Q: What are the target and the starting design, and how do they sit together?

A: The target is a DUF1488 family protein from Gammaproteobacteria, possibly a single domain of it: MEEWTFDYDDHEYKINPRSIEFVGACNGNRYVFRVLASTLNDFFETADDRESAIDNYLENMDDIHRAAESVAAENEENEDSPHFYIEAEDLAEFC

The starting design is a 93-residue helical minibinder: SLEEARAVGEAVEDFRERLIELLANAEREGASPEQIRKDLYVIAVIVVRRLRKEGGLDDDEIFRIAMETLNAIVSDPEVREMGEEAVRRALAR

Structure prediction before any mutation:
Amino acid sequence: MEEWTFDYDDHEYKINPRSIEFVGACNGNRYVFRVLASTLNDFFETADDRESAIDNYLENMDDIHRAAESVAAENEENEDSPHFYIEAEDLAEFC
Amino acid sequence: SLEEARAVGEAVEDFRERLIELLANAEREGASPEQIRKDLYVIAVIVVRRLRKEGGLDDDEIFRIAMETLNAIVSDPEVREMGEEAVRRALAR
Repeated sequence: MEEWTFDYDDHEYKINPRSIEFVGACNGNRYVFRVLASTLNDFFETADDRESAIDNYLENMDDIHRAAESVAAENEENEDSPHFYIEAEDLAEFC
Repeated sequence: SLEEARAVGEAVEDFRERLIELLANAEREGASPEQIRKDLYVIAVIVVRRLRKEGGLDDDEIFRIAMETLNAIVSDPEVREMGEEAVRRALAR
């Protein structure tokens, strides 16, 4: 049984593309997940700016981390960071 | 209440706008049926959540309103069926 851990402080806003990247750990390995700012802001129906994206992530972080676990279980990681992408449909399933 | 009726109207308008944009993007980019199904589900989750939270509607009322809106915008019977599936799936959450 695989157990994921996500550190609430281990995330960063990026600008190229505008996104939140966050880190999860599983079986001694660290993986970077990316969700676009526009994806967050559109799904949660907020303004499409940096502050809104960060707020949407922080307020829904537990659900987004559950989405990340599912994405990692169903997909192969990319060789280069970010290893996994969170899409709107993943948010729709878990948030 | 008047606030709930206004919220329903706003949610329906947002749903309509999202459906029109989805169809326009799908035609422009040649979206696969799988991609259309995924996009419809996302839109359905957003609108169902809003109608439940702000409109004070039960699931049967939400289904009727969502399907009325969907059928007004979508003419392709296959896409209509995908949309119905999406709304039912969103309600089942």

All structures and outcomes here are computed, not measured. The binder's second helix lays Y41, V42, V45 and I46 against a patch formed by target F43, A88 and A92 and edged with acidic residues. Salt bridges join binder R18 to target D42, K38 to E89, R49 and R50 to E45, and R89 to E93. Binder R93 hydrogen-bonds to the backbone of target A92 and C95, while binder D14 lies near the like-charged target E45.

Q: What does K38L/R49N do to binding?

A: It greatly impairs predicted binding, leaving no reliable placement on the target. Binder K38 pairs with target E89, and R49 with E45 and the F43 backbone. Both replacements are shorter and uncharged, which probably suits this acidic surface poorly.

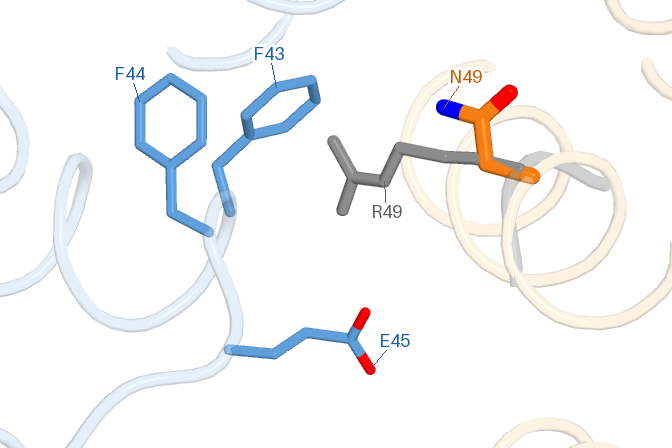
R49N overlaid on the earlier pose near target F43, F44 and E45, with the old side chain gray, the new one orange and target residues blue. Dashes in these pictures mark polar contacts in a single prediction; the text follows the consensus of the predictions, so the two can differ.

Q: Would I46F/R49K/R50N be preferred over the working design, still the starting one?

A: No, the working design is predicted to bind far better, and the variant finds no dependable pose. Binder I46 rests against target F43 and E45, where a ring may not fit. Lysine keeps the charge at 49 with fewer ways to hydrogen-bond, and R50N gives up a salt bridge to E45. Any of these could matter.

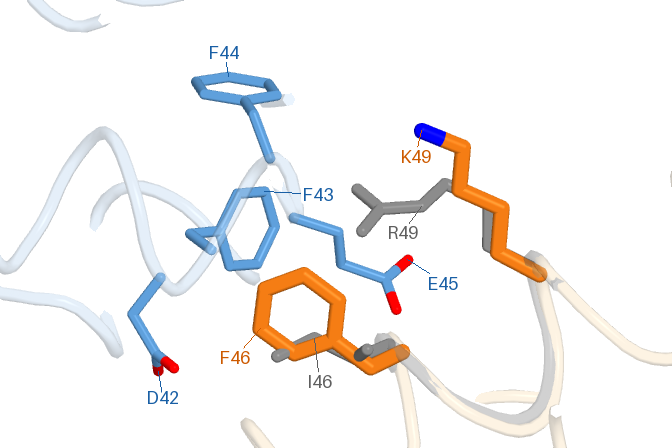
I46F and R49K overlaid on the earlier pose near target D42, F43, F44 and E45.

Q: If I introduce V45A, does binding go down?

A: No, predicted binding goes up, and this becomes the working design. Like valine, alanine touches target F43 and A92. Binder R49 now also reaches target F44, and R93 gains contact with E93, including its backbone. The smaller side chain may let the helix settle more snugly.

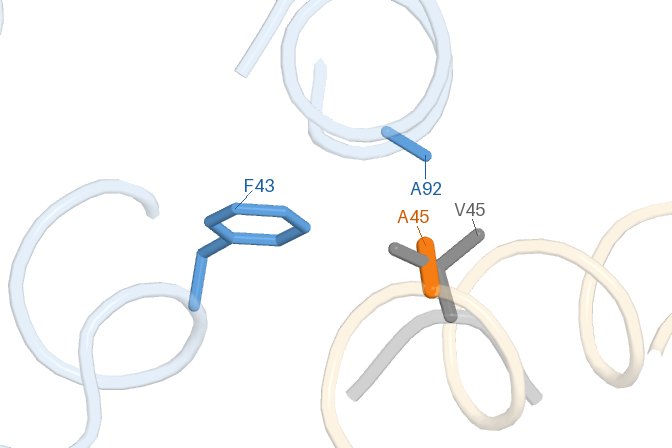
V45A beside target F43 and A92.

Q: Is K38R/Y41R/I46R bad news for binding?

A: Yes, very bad news in the prediction, with no trustworthy pose. In the working design, binder K38 leans on target E89, Y41 lies against and hydrogen-bonds to A92 and E93, and I46 covers F43. Arginines complement the target's charge, but probably substitute poorly for an aromatic ring and a compact hydrophobic side chain.

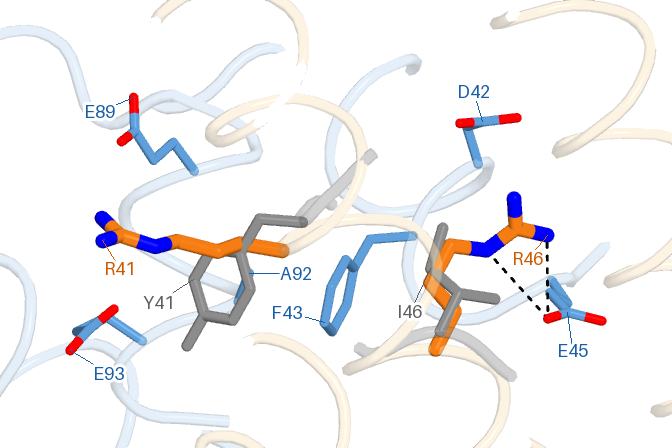
I46R and Y41R with target F43, E45, A92 and E93.

Q: What does V42D/I46R/R89K do?

A: It sharply weakens predicted binding, and the docking becomes uncertain. Binder V42 sits against target A88 and E89, so aspartate would bring a negative charge beside another. I46R puts charge against F43, and R89K alters the salt bridge partner of E93. Charging the hydrophobic face is a plausible cause.

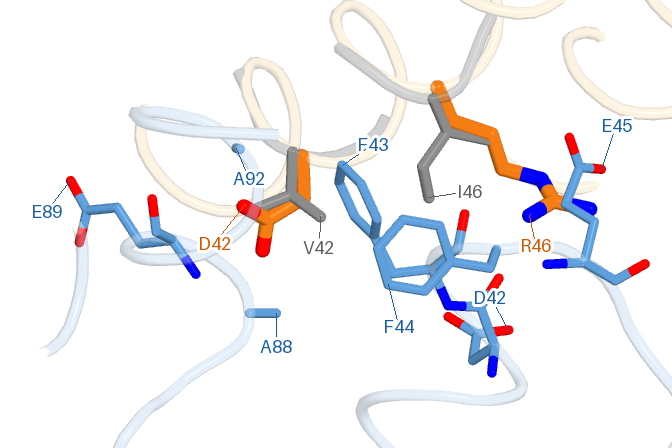
V42D and I46R overlaid on the earlier pose near target F43, E45, A88 and E89.

Q: Would K38R/R89L be preferred?

A: No, the working design is expected to bind far better, as the variant has no convincing placement. K38R keeps a positive charge by target E89, whereas R89L removes the salt bridge to E93. That loss is a natural suspect, though the bulkier arginine at 38 may contribute.

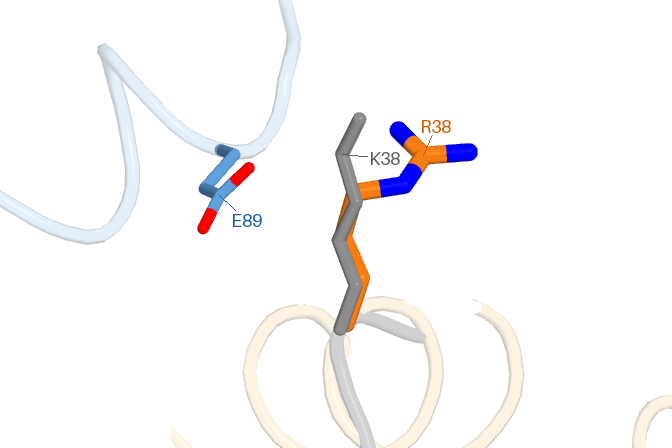
K38R overlaid on the earlier pose beside target E89.

Q: With D14N, does binding drop?

A: No, predicted binding holds about steady, so the mutation is not kept. On the first helix, asparagine replaces a like-charge encounter with target E45 by a hydrogen bond. Binder R50 also nestles against E45, but R93 loses its bond to the target E93 backbone, perhaps offsetting the gain.

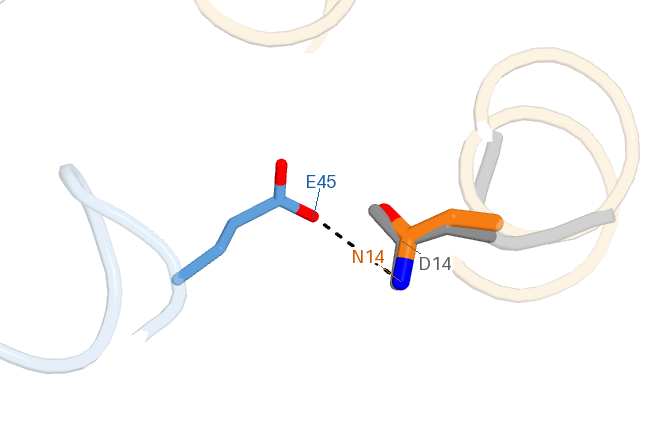
D14N beside target E45.

Q: Is E21T/R93K bad news?

A: No, it is good news for predicted binding, and both mutations carry forward. At the binder's tip, R93 touches target E93 and bonds to its backbone. Lysine instead bonds to the backbone of A92 and C95 while lying against A92 and E93. Position 21 has no lasting target contact either way, though shedding a negative charge could help, so neither mutation gets sole credit.

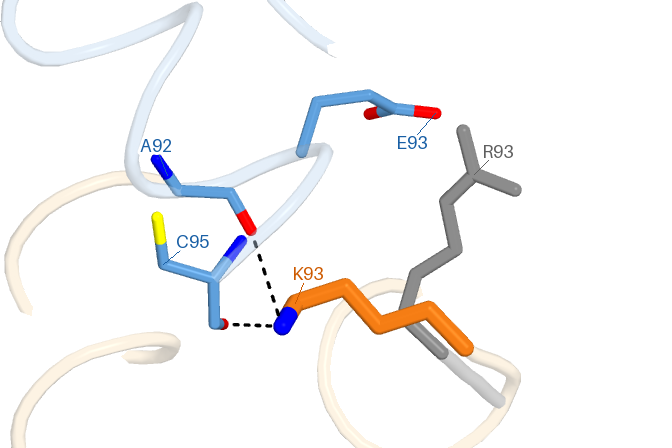
R93K with target A92, E93 and C95.

Q: What does D14S/R18G/A45G do?

A: It badly impairs modelled binding, and no clear pose emerges. Serine removes the repulsion near target E45, but R18G gives up the salt bridge and backbone bond to D42, and A45G removes the methyl touching F43 and A92. The glycines may also loosen their helices.

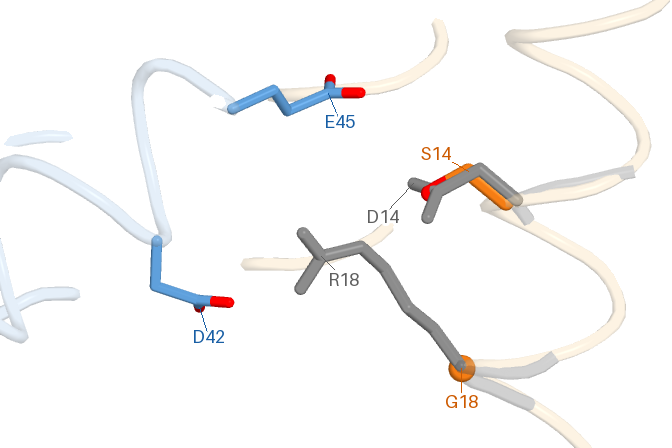
R18G and D14S overlaid on the earlier pose near target D42 and E45.

Q: Would D14N/D58S be preferred?

A: No, the working design is predicted to bind far better. The variant docks differently, with N14 no longer near target E45. Binder position 58, in a loop, makes no steady contact before or after, so the contacts do not explain the shift.

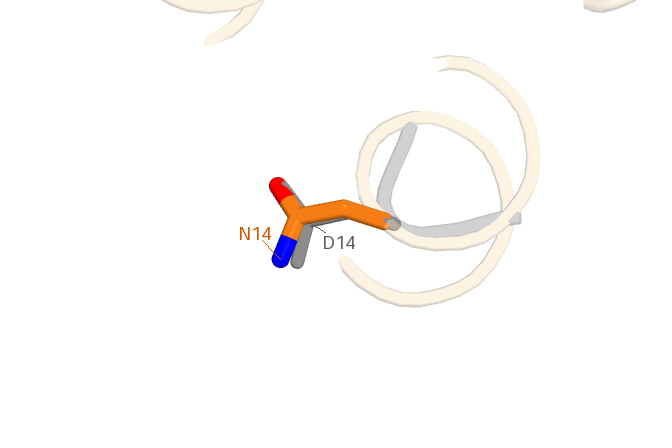
D14N with the old binder overlaid on the new pose and no target residue close enough to draw.

Q: If I introduce A45L/I46F, does binding go down?

A: Yes, predicted binding drops steeply, with no credible docking. Both binder positions touch target F43, with A45 also meeting A92 and I46 meeting E45. Enlarging them together probably crowds the patch, consistent with alanine outdoing valine at 45.

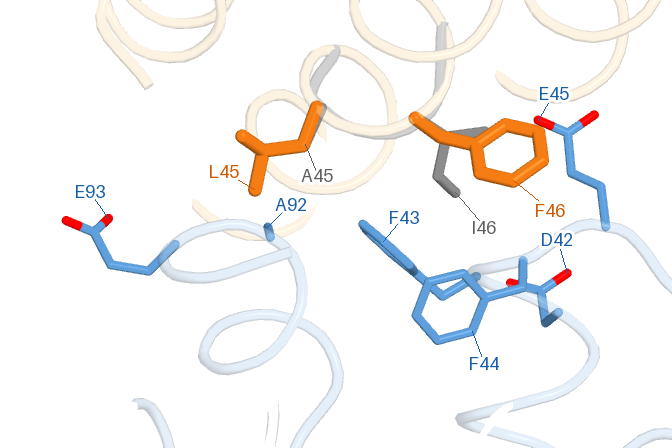
A45L and I46F overlaid on the earlier pose near target F43, E45 and A92.

Q: Is E17R bad news?

A: Yes, predicted binding is far worse, and the pose changes. Neither residue at this first-helix position keeps contact with the target, so the contacts offer no explanation. Adding positive charge evidently need not help, even against an acidic target.

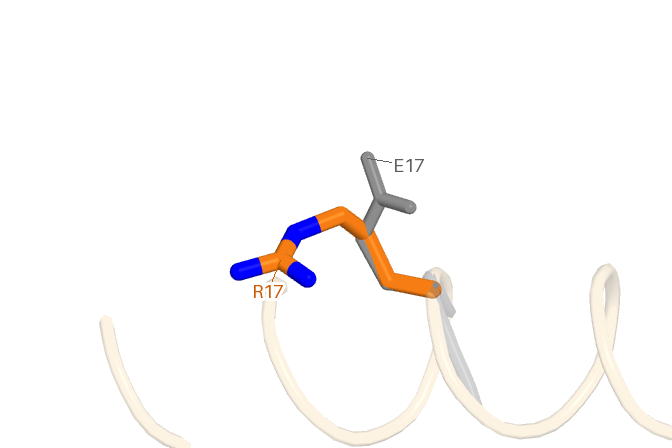
E17R with the old binder overlaid on the new pose and no target residue within drawing range.

Q: What does I46M/R49A/R50M do?

A: It severely impairs predicted binding, leaving the pose unresolved. Binder R49 now lies along target F44 and hydrogen-bonds to N60, while R50 pairs with E45. The replacements cannot supply those polar links, and flexible methionine may cover F43 less well than I46 does.

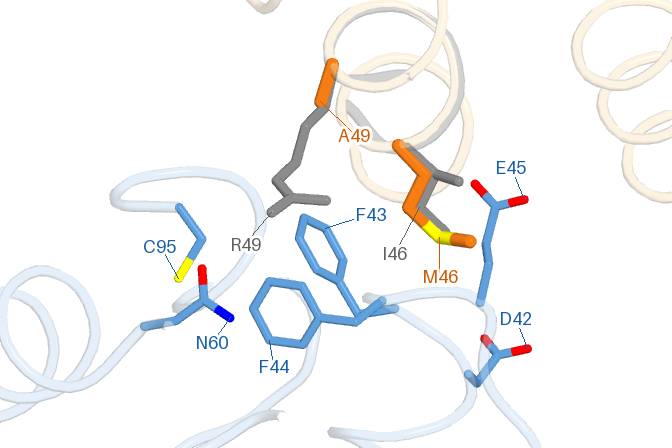
R49A and I46M overlaid on the earlier pose near target F43, F44, E45 and N60.

Q: Would D14N/I43A/P77E be preferred?

A: Yes, it is predicted to bind far better and becomes the working design. Binder N14 rests against target E45 and hydrogen-bonds to it, replacing the repulsion. Positions 43 and 77, in the second and fourth helices, stay clear of the target but might adjust the binder's fold. D14N alone made little difference on an earlier design and fared poorly with D58S, so the gain belongs to the combination.

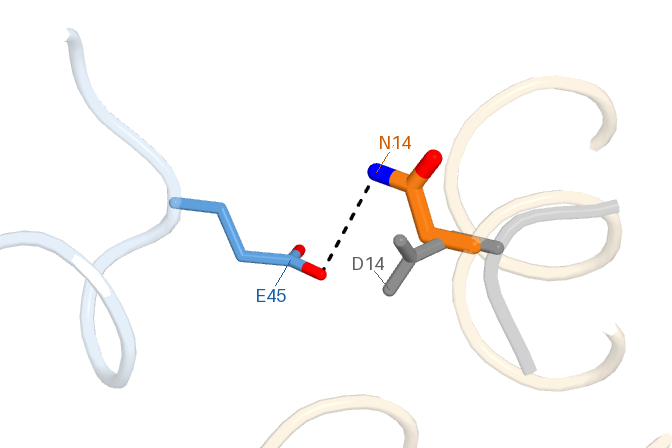
D14N next to target E45.

Q: With N14F/R18E/R49E, does binding drop?

A: Yes, it falls heavily in the prediction, with no reliable pose. Phenylalanine cannot keep the N14 hydrogen bond to target E45. Binder R18 bridges to D42 and E45, and R49 meets F44 and N60, so glutamates there would break those links and probably repel the acidic loop region.

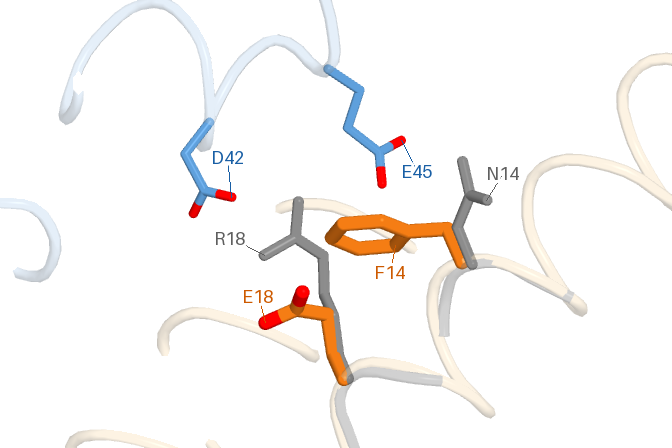
R18E and N14F overlaid on the earlier pose near target D42 and E45.

Q: Is N14V/R18K bad news?

A: Yes, predicted binding is worse, so the working design stands. Valine only grazes target E45, and lysine just brushes D42, losing the arginine's salt bridges and backbone bond. Binder Y41 and R89 gain contacts with target E89, apparently too little to compensate.

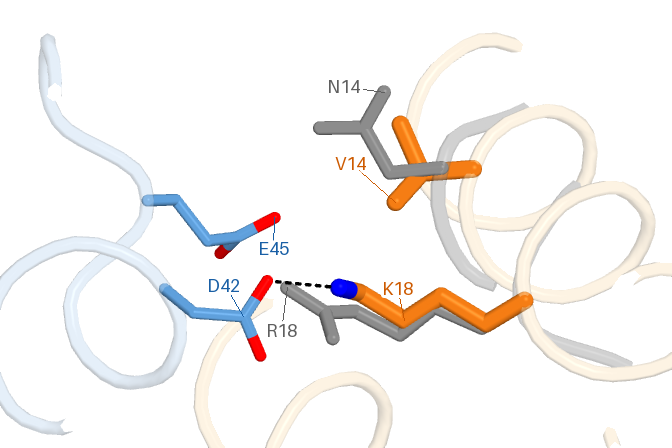
R18K and N14V with target D42 and E45.

Q: Which design comes out best overall?

A: The one from round fourteen, carrying D14N/E21T/I43A/V45A/P77E/R93K. It is predicted to bind far better than the start, with a confidently modelled interface.

Its sequence is: SLEEARAVGEAVENFRERLITLLANAEREGASPEQIRKDLYVAAAIVVRRLRKEGGLDDDEIFRIAMETLNAIVSDEEVREMGEEAVRRALAK

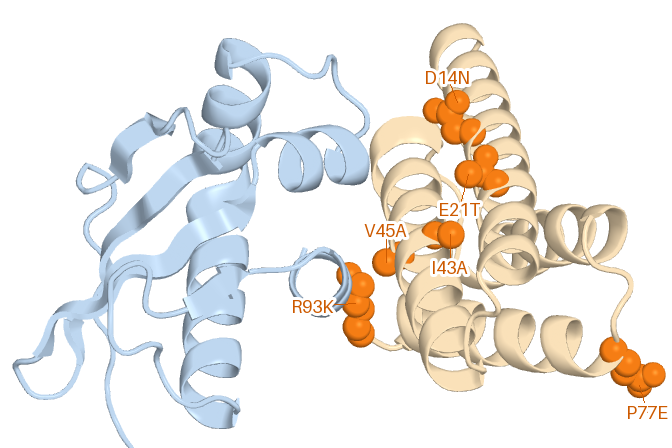
The final complex, with the target pale blue, the binder pale orange and side chains differing from the start as orange spheres.

Q: What does this target want from a binder?

A: The predictions favor a compact hydrophobic face over target F43, A88 and A92: a small alanine at binder position 45, flanked by V42 and I46, with Y41 reaching E93. Around it they favor well-placed polar partners: binder N14 and R50 for target E45, R18 for D42 and E45, R49 for F44 and N60, K38 beside E89, R89 for E93, and K93 for the backbone of A92 and C95.

They disfavor bulk or charge in the hydrophobic center, removing or reversing the surrounding positive charges, and treating lysine and arginine as interchangeable. Most of those lessons come from grouped mutations, so individual positions are less certain. Residues away from the interface also deserve care, since one charge reversal there changes the modelled pose.